# Nanobody variants against a winged helix response regulator

The target is a two-component transcriptional regulator of the winged helix family, from Actinomycetes.

Target sequence: MLPHVLVLDDDDGIRTSLTLALEDEGYRVTGCADAEQALTAVTASAPEVLVVDLMLGGIDGFTFIRRLRPTCPAPVIVLSARRDKSDVVAALEAGADDYVTKPFDLDELFARLRALRRRAGSAGVLDERSGDAGGGRSAGVLVLDSRSGPLVLDAAAGAVRRGKSEVRLTVTEFRLLRELADPPGRVLSRQVLLERVWDHGFHGDERIVDVHVRRLRTKIEADPSAPRLVTTVRGLGYRLDRR

Starting nanobody, numbered sequentially along the chain: EVQLLESGGGLVQPGGSLRLSCAASGFTFSSYFMSWVRQAPGKGPEWVSGIFRKRDSAYYADSVQGRFTISRDNSKNTLYLQMNSLRAEDTAVYYCARVAKGGFSGFLMNAPYDSRGQGTLVTVSS

The predicted pose of the binder on its target:
């Protein structure tokens, strides 16, 4: 079955062109001209990934993403005008996973779509099969904070739970957490995270990392303004500290 | 060194047919979208048709829809334009063009190109 992408762009020419290009690349495409149509389409058939233009008539792309996120964790890549750098940060804060600036290379868009569609493998990030024949340890489960819930990362299930409740993360937020958890206590630079989570090259925009760390903190920290799990190591990067 | 060499132009009567060819070299032909652009005497360039790289999906200007067929053979690095039911208004120099990577903002019509050939003249006259 072909991977399903939803394209939201109110320009008929651009939407038709993206639809044809993505179909040529092997996707099944649902094209939507407005945010209300797109929200309805997601409810009817959840896409594997969304391509969203920020500048829509009516409900804009930022508001669409905010309305989407409570119920849909699917990756969202936004199309942004080059000269509107504040829009990129705002889109990421609203819940976008990645962005591409116009005008863009279609091969770049396709590469980013492939990167976003990759999920954490069913094999545990912790690799509990590394030859501990006497241990018999549980695979893929890591307690992040024993004091609240507890807060648990289940890498094999692709889930984070606080006690009995699921903590809803976007695909990219989950990948970020999993990367920091393999193993905990190790400092990862913004550039390493950008490469491993977003598959961007060495010259990618490190702000995408900072925004996603902030978003992750709002979801898993007891106090996001005083983080104790996902900590900043000033001048070096980020680290996951278990509690 | 990108090269695009058009051929197949000539003099034809209204209602007639011609097939244009474009031999491509110096780049990976199969990785680029391709187009035909024409320029009539005393006029600016006019996009005619474009074709995708993998599925051979094609699209056309309204003025040629139903009469022209773009195609490609990636094994021969060649782009084609079959022109049927030719009209006097089709008289132009026809250029094979490579669609630029990195410039996508409206692929179907004003897609930018980064290379074109020297062109082949098509004259439709009784």

Every structure and every effect on binding described here is a computed prediction, not a measurement.

## Trial 1: G102Y+G106N

G102Y+G106N, in the binder's CDR3, gives a predicted loss. Neither the starting nanobody nor the variant is placed reliably on the target, so contacts cannot explain it. Replacing glycines adds bulk and restricts the backbone, which may hinder the loop, but the two mutations are not tested separately. The start remains the parent sequence.

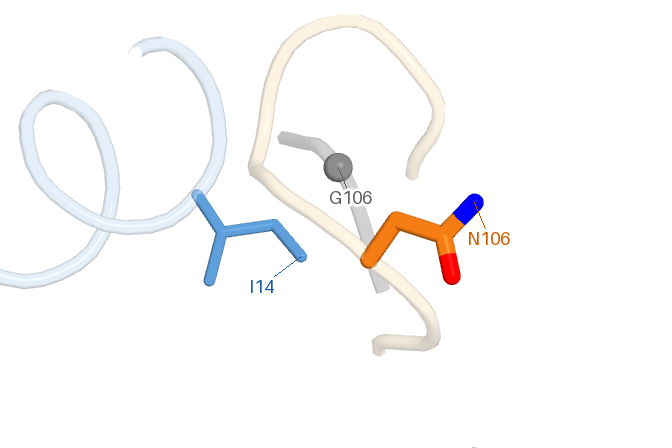
G106N near target I14, with the old side chain in gray, the new one in orange and the target in blue. The close-ups each come from a single predicted structure, whose polar contacts are dashed; the description keeps to bonds found in a majority of the models.

## Trial 2: S105G

S105G in CDR3 leaves the modelled interaction about the same. The mutation removes a small hydroxyl side chain and frees the backbone, while the binding geometry stays uncertain. Nothing suggests that the serine contributes much here, and the parent sequence stands.

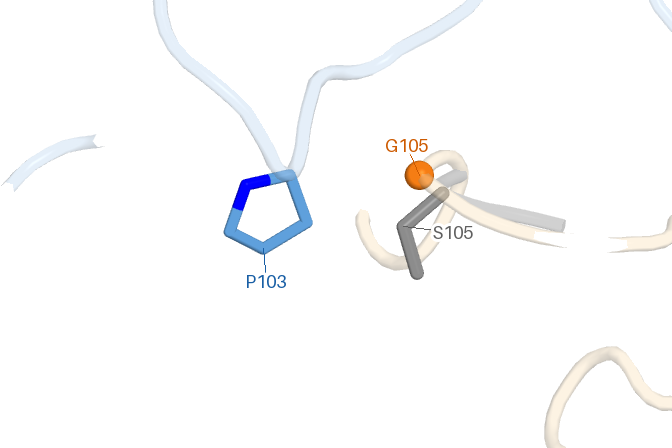
S105G beside target P103.

## Trial 3: F52W

With F52W in CDR2, the nanobody is expected to be a weaker binder. Tryptophan keeps the position aromatic but has a larger ring system. It may fit less well, although there is no dependable model of the complex to show this. F52 stays.

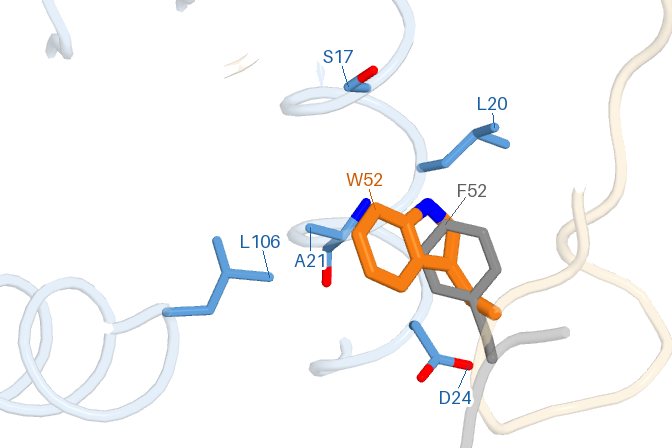
F52W with target S17, L20, A21, D24 and L106.

## Trial 4: S105Y

S105Y makes the modelled interaction weaker. The hydroxyl at this CDR3 position now sits at the end of a large aromatic ring. Since glycine is tolerated, added bulk is a plausible cause, though the nanobody's placement is still unresolved. The mutation is dropped.

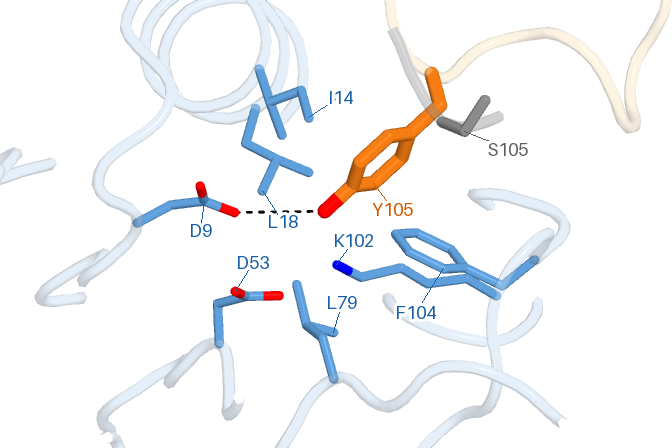
S105Y with target residues including I14, L18, K102 and F104.

## Trial 5: S105D

S105D brings no appreciable predicted change and is not kept. Aspartate adds a negative charge on a short side chain without settling how the nanobody docks. Taken with the glycine and tyrosine variants, this suggests that size matters more than charge at position 105.

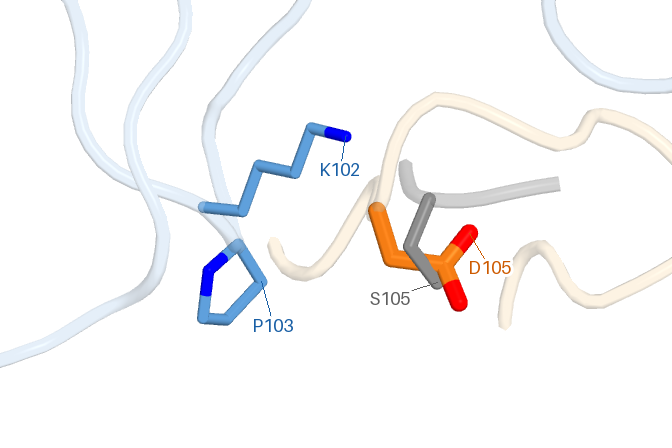
S105D near target K102 and P103.

## Trial 6: G103W

The CDR3 variant G103W is expected to bind about as well as the parent sequence, which is retained. Neither has a well-defined position on the target, so the result says little about whether a formed interface has room for tryptophan here.

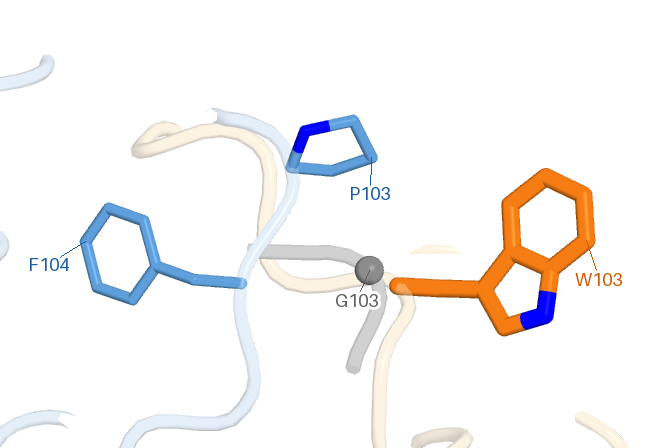
G103W beside target P103 and F104.

## Trial 7: F104W

F104W in the binder's CDR3 leaves predicted binding roughly level. The original phenylalanine has no trustworthy contacts to compare, but the tryptophan rests against target S17, L18, F104 and L106, and its backbone hydrogen bonds to that of target F104. A large aromatic suits this mostly hydrophobic patch, yet plausible contacts alone do not make a predicted gain. The parent sequence keeps phenylalanine.

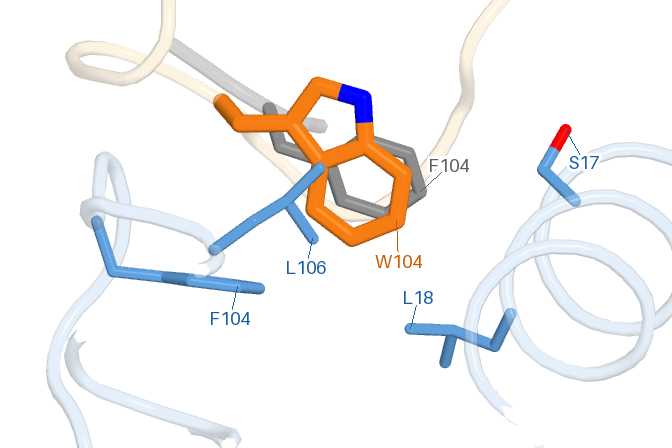
Binder F104W with target S17, L18, F104 and L106.

## Trial 8: G102P

With G102P in CDR3, the modelled interaction gets weaker. Proline constrains the backbone and removes its amide hydrogen. Both variants that replace G102 fare worse, so the loop may need flexibility here, but the docking is too uncertain to confirm it. G102 stays.

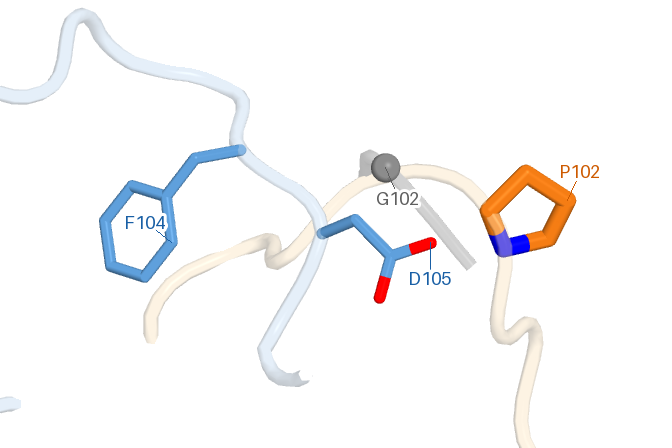
G102P near target F104 and D105.

## Trial 9: F52S

F52S is a predicted loss and is set aside. A small polar group replaces the CDR2 phenyl ring, removing hydrophobic surface. No reliable contacts are available, but alongside F52W the result hints that phenylalanine's particular size and shape matter.

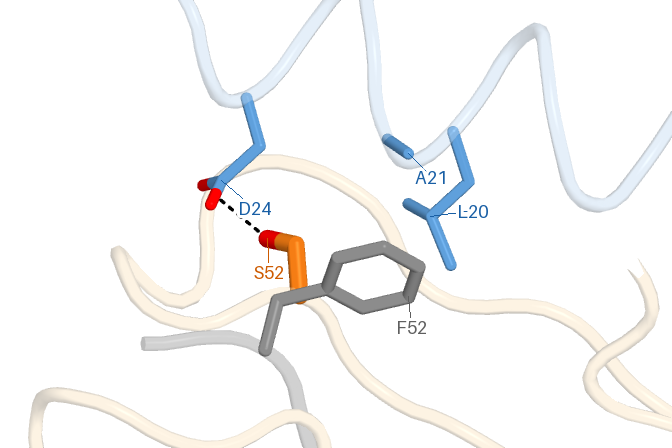
F52S with target L20, A21 and D24.

## Trial 10: F52K

The F52K variant is expected to be a weaker binder. Lysine puts a flexible, charged chain in place of a flat, nonpolar ring, and the complex remains poorly defined. Larger, smaller and charged replacements all fall behind phenylalanine, which stays in the parent sequence.

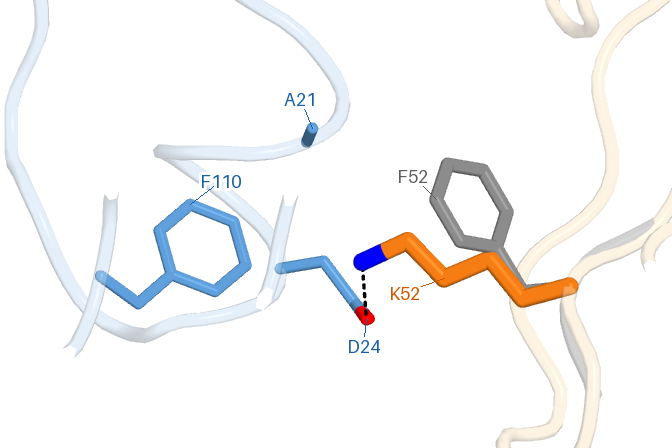
F52K with target A21, D24 and F110, the old binder overlaid on the new pose.

## Trial 11: F104N

Binder F104N weakens the modelled interaction and is discarded. Contacts cannot be assigned with confidence before or after. Because tryptophan is tolerated and the smaller, polar asparagine is not, this CDR3 position probably needs a sizeable hydrophobic side chain.

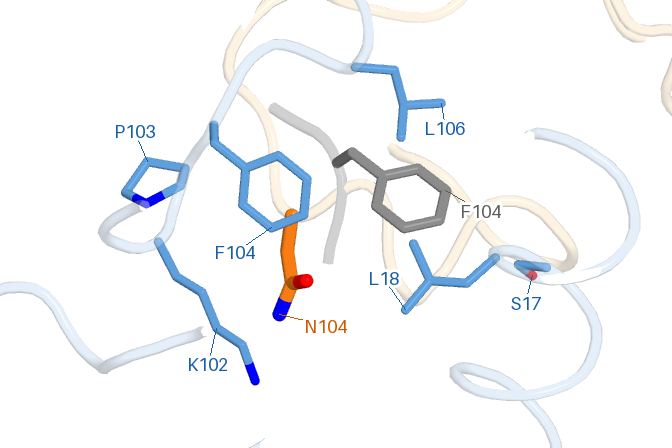
Binder F104N with target residues including S17, L18, F104 and L106.

## Trial 12: R53H+F107D

R53H+F107D produces a large predicted gain and becomes the parent sequence. The nanobody goes from an uncertain placement to a defined one. In CDR2, H53 lightly contacts target D24 and D107, while the binder's own D107, in CDR3, grazes target I14 and S17.

Such light contacts do not explain so large an effect. Both new side chains are smaller than the old ones, which may let the loops settle against the target. The mutations arrive together, so neither can take the credit alone.

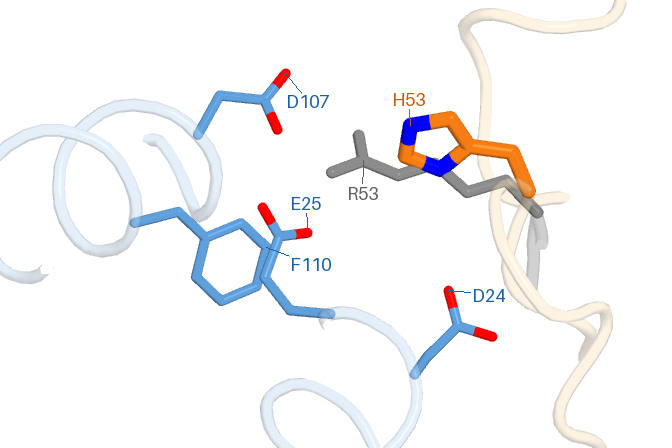
R53H with target D24, E25, D107 and F110.

## Trial 13: D107T

With binder D107T, the modelled interaction gets much weaker. Threonine sits against target S17, where aspartate only brushes I14 and S17. CDR2 changes too: binder R55 loses its hydrogen bond to the backbone of target D24 and its packing against G26. Binder K54 gains contact with target D24 and moves away from the like charge of target R114, evidently without compensating. Position 107 may influence how the whole nanobody sits, and aspartate is retained.

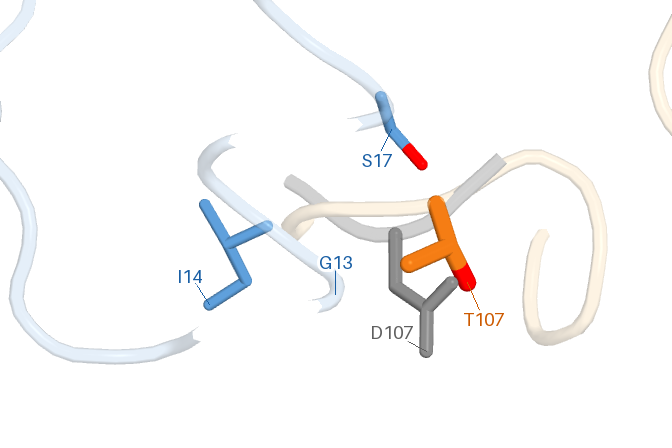
Binder D107T with target G13, I14 and S17.

## Trial 14: F33V

F33V in CDR1 is expected to give a stronger binder and joins the parent sequence. Phenylalanine lies against target L106, whereas valine makes no consistent target contact. Binder K54 also ceases to sit near target R114. Removing the ring may permit a better approach with less repulsion, although trial 13 shows that separating those positive charges is not enough by itself.

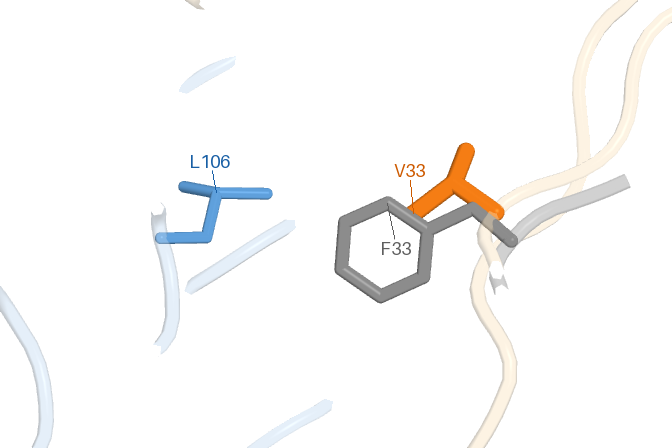
F33V beside target L106.

## Trial 15: M109R

M109R in CDR3 yields a predicted gain and is carried forward. Methionine only skims target S17, while arginine makes light contact with target D11, G13 and S17. A positive charge may be welcome near the acidic target D11 and binder D107, but no salt bridge is modelled for it, so this remains an inference.

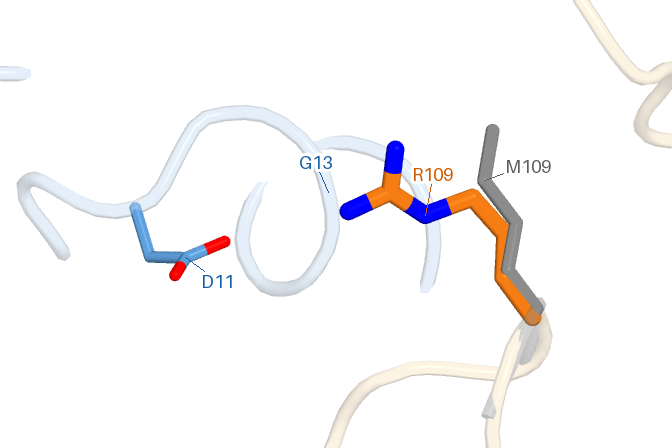
M109R near target D11 and G13.

## Trial 16: G103I

G103I in CDR3 causes a large predicted loss. Glycine lies lightly against target P103 and F104; isoleucine presses on P103, and the nanobody shifts. Binder F104 gains packing with target I14, S17 and L18, but CDR2 loses the backbone hydrogen bond from H53 to target D24, along with the packing of S57 on target L20 and Y59 on target T16.

The branched side chain seems to favor CDR3 contacts at the expense of CDR2. G103W may be neutral in trial 6 because that parent sequence has no settled interface to disturb. G103 stays.

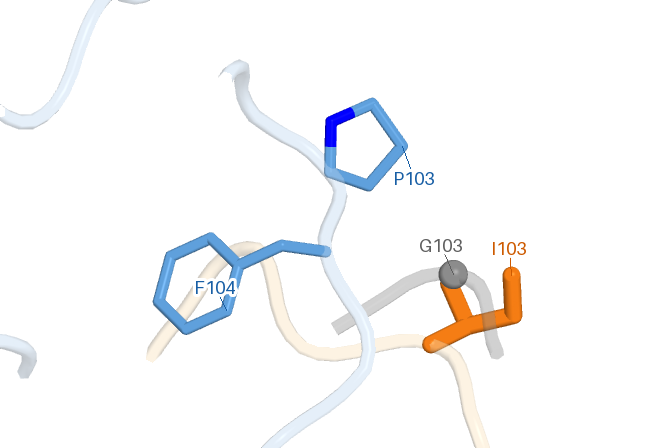
G103I beside target P103 and F104.

## Trial 17: D107K

With D107K in CDR3, the nanobody is expected to be a much weaker binder. Locally the swap looks attractive: lysine keeps the packing against target G13 and I14 and turns a like-charge approach to target D11 into a salt bridge. Binder F104 also gains contact with target S17 and L18.

However, binder H53 loses its backbone hydrogen bond to target D24, Y59 leaves target T16, and K54 again approaches target R114. As in trial 16, the cost in CDR2 appears to outweigh the new CDR3 contacts. The parent sequence is unchanged.

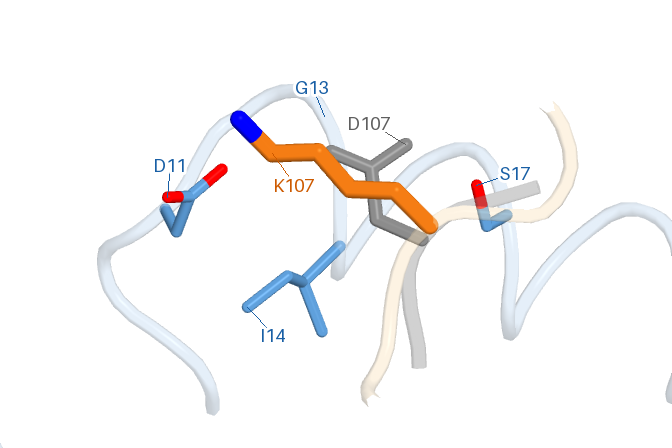
Binder D107K with target D11, G13, I14 and S17.

## The final design and what the target favors

The best design of the series carries F33V+R53H+F107D+M109R. It is expected to be a far stronger binder than the start, and its interface is modelled with confidence.

Final sequence: EVQLLESGGGLVQPGGSLRLSCAASGFTFSSYVMSWVRQAPGKGPEWVSGIFHKRDSAYYADSVQGRFTISRDNSKNTLYLQMNSLRAEDTAVYYCARVAKGGFSGDLRNAPYDSRGQGTLVTVSS

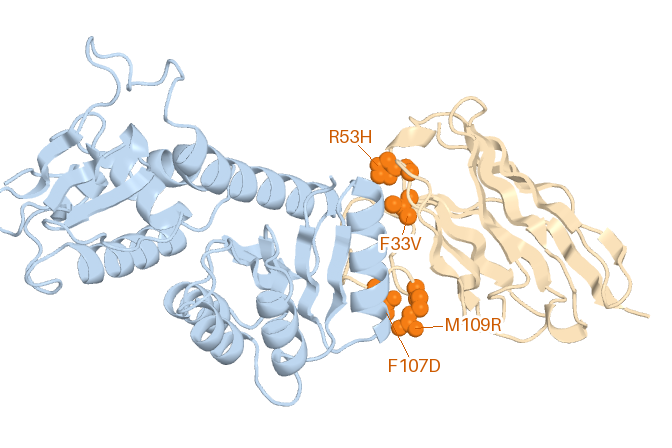
The final complex, with the target in pale blue, the binder in pale orange and the side chains that differ from the start as orange spheres.

The predictions favor a binder whose CDR2 wraps around target D24, with backbone hydrogen bonds from H53 through S57 and a further bond from the S57 hydroxyl. Around this polar anchor, binder F52 covers target L20, A21 and D24, and binder Y59 lies on target T16 and L20. Phenylalanine is preferred at 52 over every replacement tried in the starting sequence. Positive side chains meet the acidic surroundings, with salt bridges from binder K54 to target E25 and from binder K101 to target D107, though neither lysine is tested by mutation.

In CDR3, the predictions favor an aromatic at 104, which packs against target F104 and L106 and pairs its backbone with that of target F104. The backbone of binder L108 hydrogen bonds to target S17. Aspartate is the preferred residue tried at binder 107, despite the nearby target D11, and the best combination adds arginine at 109, histidine at 53 and the compact valine at 33.

The predictions argue against proline at binder 102, isoleucine at 103, asparagine at 104, tyrosine at 105, threonine or lysine at 107, and the pair G102Y+G106N. More broadly, they disfavor extra CDR3 packing, or even a new salt bridge, when it comes with a looser CDR2 hold around target D24.